# Substitutions in a minibinder against an RNA polymerase sigma-70 factor

The binder covered a largely helical surface of a DNA-directed RNA polymerase sigma-70 factor, where aliphatic and aromatic side chains lay among several arginines and neighbouring loops. The 71-residue minibinder faced this surface mainly with its second helix. All structures and outcomes here were computed, and none was measured in an experiment.

Target sequence: MPQYETFAGSPETPDFATYAGAAWSRLLRTALLLTGDFHEAEDLVQATLAKVYARWERIPFDEVDFYVRRSLVNNNLSRIRRRRVTHLLMPFLPERMHQPDNDHAESVERRAAITEGLATLSARQRTVLVLRYWEDLAETDIAELLHCSLGTVKTHARRGLAALRSHPAFAAFDRSHPVSGARR

Starting binder sequence: MTIKEMLEILKNGGGEADFEYVALWLILYAEFEDKMSEEDRKLFRRLRRIFKRFGYASDEEFEKIVREVRE

Folding the sequences together gives this model.
Amino acid sequence: MPQYETFAGSPETPDFATYAGAAWSRLLRTALLLTGDFHEAEDLVQATLAKVYARWERIPFDEVDFYVRRSLVNNNLSRIRRRRVTHLLMPFLPERMHQPDNDHAESVERRAAITEGLATLSARQRTVLVLRYWEDLAETDIAELLHCSLGTVKTHARRGLAALRSHPAFAAFDRSHPVSGARR
Amino acid sequence: MTIKEMLEILKNGGGEADFEYVALWLILYAEFEDKMSEEDRKLFRRLRRIFKRFGYASDEEFEKIVREVRE
């Protein structure tokens, strides 16, 4: 009787609403790293969860997290292909360009670092870095998700990291003092 | 960038830009995990684990996390 212990929606497994509520923050964090924009990240997670909901009772329960991650990544790649036009249409609303909170040098520096550093990465480089170093996926699993060779994954990771390391916004990067609790 | 600075950014900012900034620093350091000393590697793994779960923290929780990472 494989149907009960193996499928989402079974009486002994969480229902979709419970799963989605528990997963929301985790998925949003990954989506934020993948998209670079909070509203796009929210849309990505919502689109992903809608796809999971549509198939909920057909997903083996022990595979739900994998299915969700695969869906998130695939939706993001599809979004990137479509949103080229959307970006061209978005600049109608002037942002508060001189947001008063930003006389603070650290805040300005962090936002500039993100914008400029991430702009040097292709969508696939960014996706590979997030999956490899944030989601801790093996490179072979990433290659399967992205439908590319292992060598291509390695090249994306290498070039993505090199681009980030070389950007002036990360000039304080210090290989000899990694993430110590007190950098003096 | 220090661990305390990363945690303060996340606690005080909480916005998508602050999260992305710290995450990018952690990604940069991850490439060199195998070159870290055993002590630094343990600290790095604890920082990543805490950062992935870190959402909201009281002042007491923040100080506890900083102490755990320094150990």

## 1. Glu16 to Asp

The model indicated essentially unaltered binding for Glu16 to Asp. In the binder's second helix, the glutamate had rested against target Leu32 and Phe38, while the shorter aspartate reached only Leu32. The Phe38 contact appeared to matter little, and the starting design was retained.

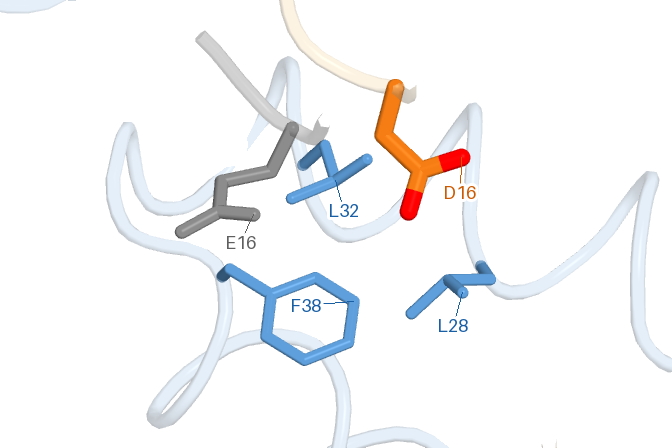
Binder Glu16 (gray) to Asp (orange), with target Leu28, Leu32 and Phe38 in blue. These views use one predicted model apiece and draw its polar contacts as dashes; the discussion ignores those that don't recur across predictions.

## 2. Asp40 to Glu

Asp40 to Glu had no appreciable effect on predicted binding and was not kept. The third-helix aspartate had grazed target Pro178, and the glutamate found no lasting partner. Elsewhere, gains and losses may have cancelled: binder Tyr29, for example, exchanged target Pro178 for His177.

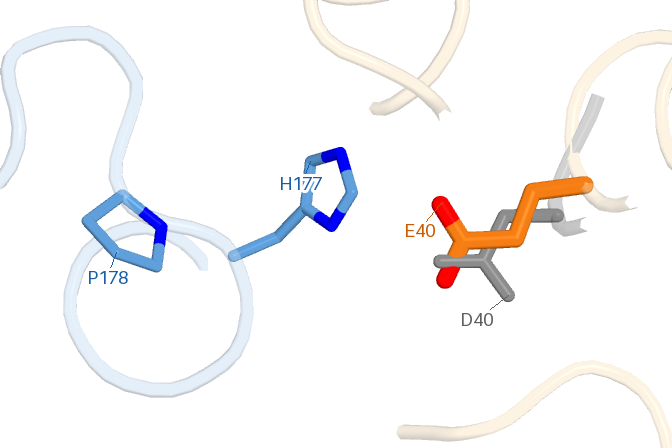
Binder Asp40 to Glu, with target His177 and Pro178.

## 3. Trp25 to Arg

Trp25 to Arg was predicted to make the binder neither tighter nor looser. The second-helix tryptophan had lain against target Phe170, Ala172 and Phe173, of which arginine retained only Phe170. The binder shifted, and its Glu16 and Glu20 formed salt bridges with target Arg29 and Arg111, respectively, possibly offsetting the lost packing. Tryptophan stayed.

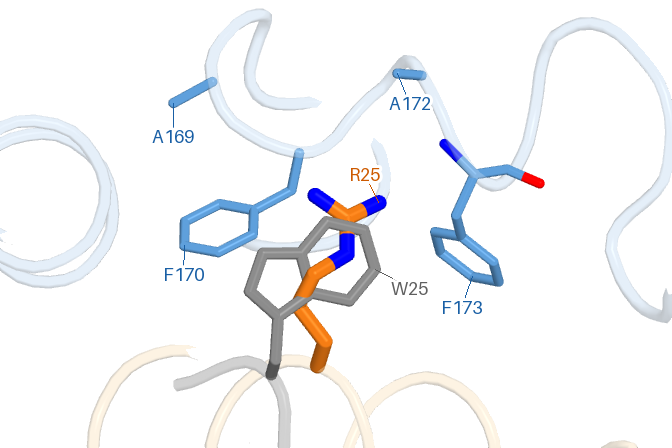
Binder Trp25 to Arg, with target Phe170, Ala172 and Phe173.

## 4. Tyr29 to Lys

The Tyr29 to Lys variant was dropped, with weaker predicted binding than the starting design. Near the end of the second helix, the tyrosine had nestled against target Phe173, Pro178 and Val179. With lysine, the binder could not be placed reliably, so its contacts were unknown. A charged, flexible chain was plausibly a poor replacement for a ring on this nonpolar patch.

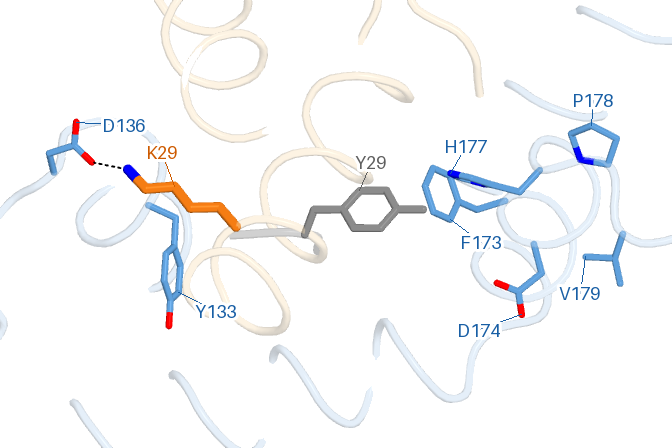
Binder Tyr29 to Lys, with target Phe173, Pro178 and Val179.

## 5. Gly55 to Lys

For Gly55 to Lys, the model indicated greatly improved binding, making this the best design so far. The third-helix glycine had only brushed target Arg29, whereas lysine lay against target Trp134 and hydrogen-bonded to its backbone. Lysine suits such a site because it offers both a hydrocarbon stem and a hydrogen-bond donor, and it also favors a helix more than glycine does.

The binder shifted as well. Its Glu16 left target Leu32 and Phe38 to pair with Arg29, and the backbone of binder Leu28 and Ala30 formed hydrogen bonds to target Arg165. Some of the gain may have come from this rearrangement.

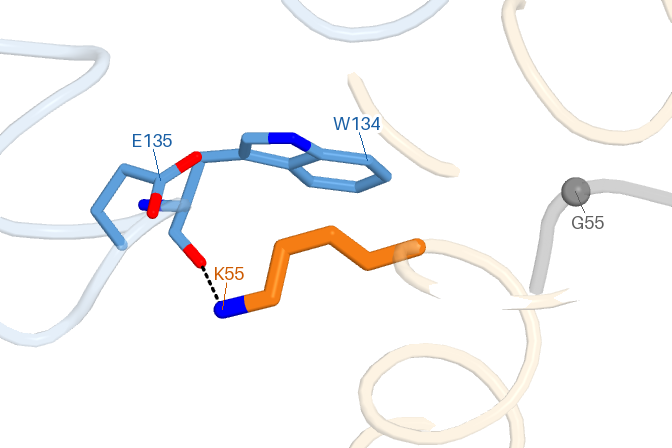
Binder Gly55 to Lys, with the earlier binder superimposed on the new pose beside target Trp134 and Glu135.

## 6. Tyr21 to Phe

Tyr21 to Phe was unfavorable for predicted binding relative to the Lys55 design, and tyrosine was retained. From the second helix, it had contacted target Arg110, Ala113 and Ile114. Phenylalanine lost Ala113, suggesting that the hydroxyl helped the ring fill this site. A new hydrogen bond between binder Tyr29 and target His177 evidently did not compensate.

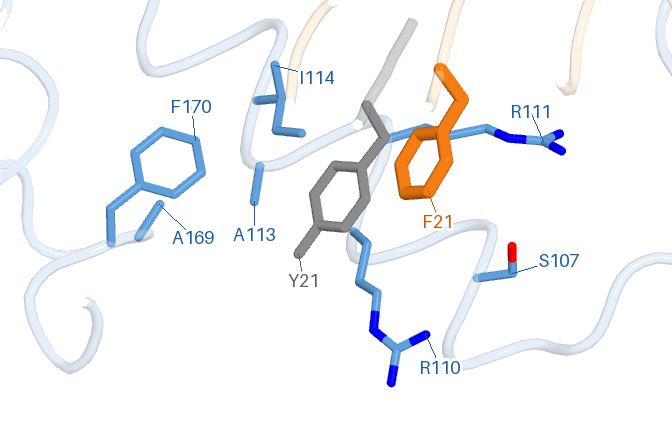
Binder Tyr21 to Phe, with target Arg110, Ala113 and Ile114.

## 7. Phe51 to Val

Phe51 to Val was predicted to give a tighter binder and joined Lys55 in the best design so far. Both side chains met target Trp134 from the third helix, so the local contact did not explain the gain. The smaller valine may have let other residues settle differently: binder Glu16 and Asp18 gained hydrogen bonds to target Asp101 and Ser107, respectively, and binder Glu31 traded a hydrogen bond with target Tyr133 for a salt bridge with Arg165.

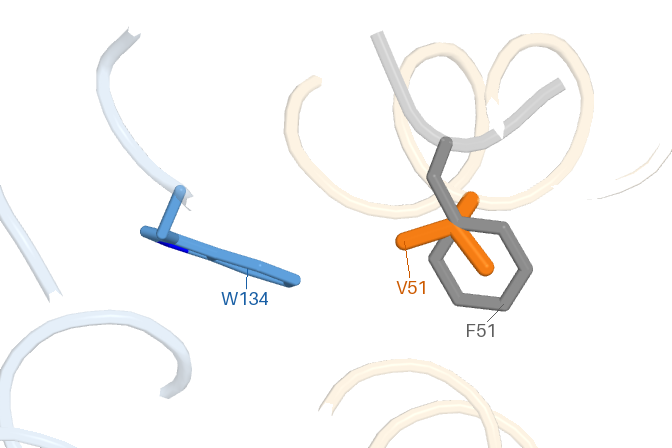
Binder Phe51 to Val, with target Trp134.

## 8. Glu20 to Phe

The Glu20 to Phe variant was a keeper, with better predicted binding. The second-helix glutamate had formed a salt bridge with target Arg111. Phenylalanine instead sat among target Arg29, Leu32, Leu33, Ile114 and Trp134. Filling this mostly hydrophobic pocket probably outweighed losing the salt bridge and the recently gained hydrogen bonds to target Asp101 and Ser107. The best design so far now carried Phe20, Val51 and Lys55.

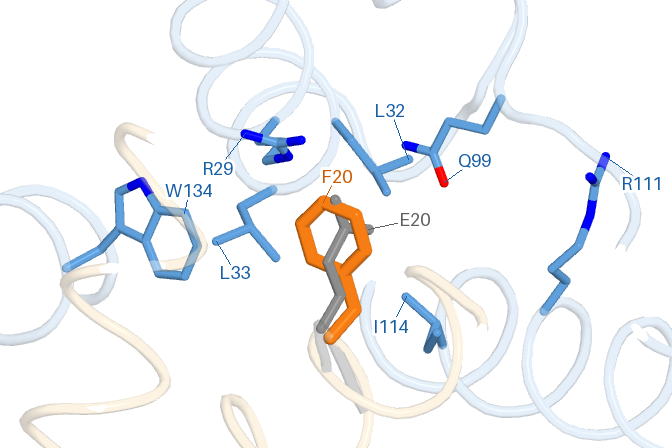
Binder Glu20 to Phe, with target Arg29, Leu32, Leu33, Arg111, Ile114 and Trp134.

## 9. Leu24 to Lys

Modelled binding was severely impaired by Leu24 to Lys, which was rejected. Midway along the second helix, leucine had fitted against target Ile114, Leu118 and Phe170. Lysine lost Phe170, the binder moved, and its Tyr21 and Trp25 lost target Ala113 and Ala172, respectively. The likely cause was the cost of placing a charge among hydrophobic side chains.

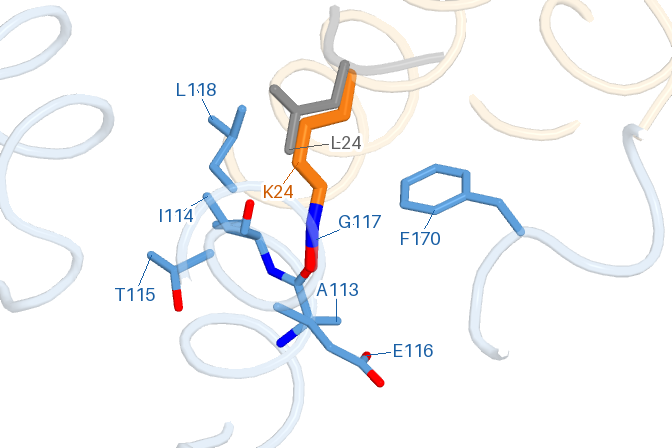
Binder Leu24 to Lys, with target Ile114, Leu118 and Phe170.

## 10. Ile27 to Arg

Ile27 to Arg was strongly unfavorable for predicted binding and was discarded. The isoleucine, one turn further along the second helix, had leaned on target Tyr133. The arginine variant yielded no dependable arrangement of the complex, so it could only be inferred that a long, charged side chain fitted poorly where a compact, nonpolar one had sat.

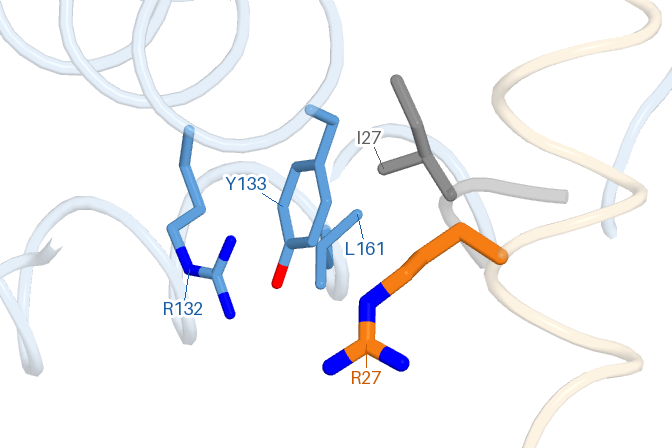
Binder Ile27 to Arg, with target Arg132, Tyr133 and Leu161.

## 11. Leu28 to Trp

Leu28 to Trp left predicted binding neither tighter nor looser than in the best design so far. The second-helix leucine had contacted target Leu164, Arg165, Phe170 and Phe173. Tryptophan kept all but Phe173 and hydrogen-bonded to the backbone of Phe170. Binder Tyr29 and Phe32 also lost target Phe173, so the larger ring seemed to trade one set of contacts for another. Leucine stayed.

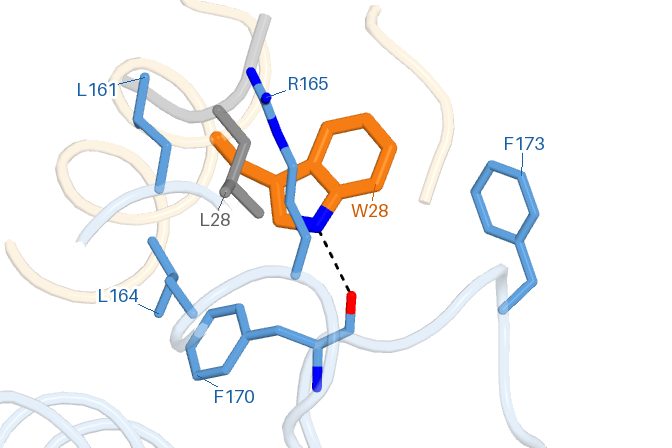
Binder Leu28 to Trp, with target Leu164, Arg165, Phe170 and Phe173.

## 12. Ala17 to Ile

The Ala17 to Ile variant brought no real gain or loss in computed binding and was set aside. Early in the second helix, alanine had touched target Arg111, and isoleucine extended to Phe38 and Arg110 as well. The contacts did not explain why this added packing brought no benefit.

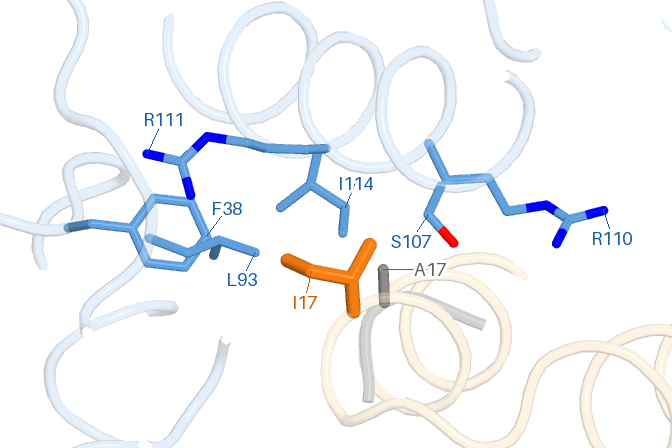
Binder Ala17 to Ile, with target Phe38, Arg110 and Arg111.

## 13. Asp59 to Trp

The model showed about the same binding after Asp59 to Trp, which was not carried forward. In the fourth helix, aspartate had only skimmed target Ser25, and tryptophan made similarly marginal contact with target Met97 and Gln99. The position was probably too peripheral for a large ring to help.

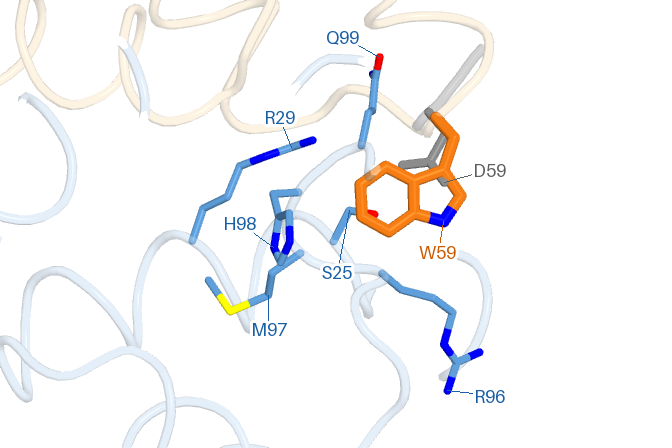
Binder Asp59 to Trp, with target Ser25, Met97 and Gln99.

## 14. Phe32 to Glu

Phe32 to Glu was neutral for predicted binding, and phenylalanine remained. In the loop after the second helix, the substitution replaced aromatic contact with target Phe173 by a salt bridge with Arg175, while binder Glu31 gained a hydrogen bond to target Tyr133. With both a ring and a positive charge within reach, this position apparently accepted either chemistry.

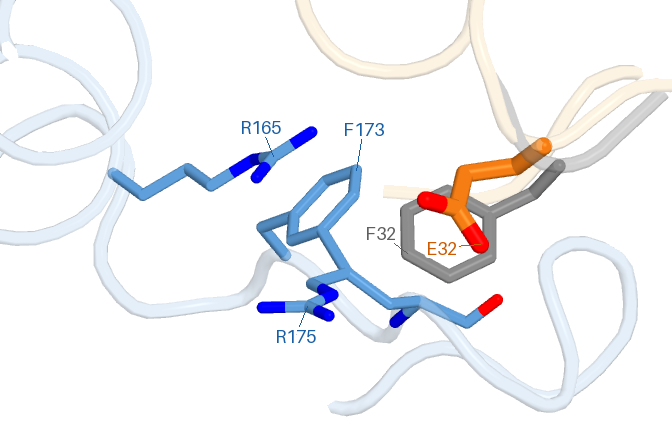
Binder Phe32 to Glu, with target Arg165, Phe173 and Arg175.

## 15. Glu16 to Leu

Glu16 to Leu was predicted neither to tighten nor to loosen binding, and was not adopted. Leucine gave up the glutamate's salt bridge with target Arg29 and kept only a glancing contact with that residue. Together with the aspartate result, this suggested that binder position 16 contributed little, perhaps because water competes for charges at the edge of an interface.

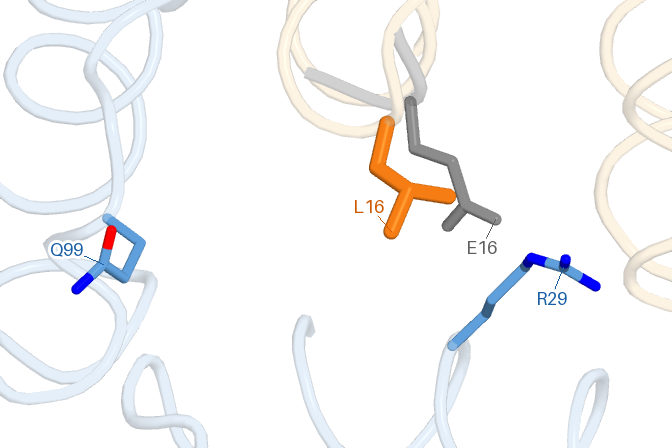
Binder Glu16 to Leu, with target Arg29 and Gln99.

## The resulting design and the target's preferences

The best design overall combined Glu20 to Phe, Phe51 to Val and Gly55 to Lys. Its interface was modelled with confidence, and its predicted binding was far better than that of the starting design.

Final binder sequence: MTIKEMLEILKNGGGEADFFYVALWLILYAEFEDKMSEEDRKLFRRLRRIVKRFKYASDEEFEKIVREVRE

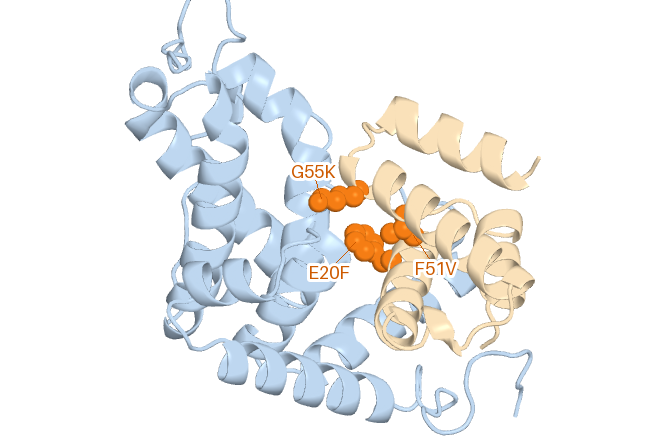
The final complex, with the target in pale blue, the binder in pale orange and the substituted side chains as orange spheres.

The predictions favored a hydrophobic face along the binder's second helix. It placed Phe20 in the pocket around target Leu33 and Trp134, Tyr21 with its hydroxyl by target Ala113, and Leu24 against target Ile114, Leu118 and Phe170. Further along, binder Ile27 met target Tyr133, and binder Tyr29 met target Phe173 and Val179. On the third helix, valine was preferred to phenylalanine at position 51, and the largest gain came from Lys55, which engaged target Trp134 and, in the final complex, formed a salt bridge with Glu135.

The substitutions tried at binder positions 16, 17, 25, 28, 32, 40 and 59 made little predicted difference, even where they added bulk or a salt bridge. The predictions argued against removing the Tyr21 hydroxyl, and against positively charged side chains at position 29 and especially at positions 24 and 27.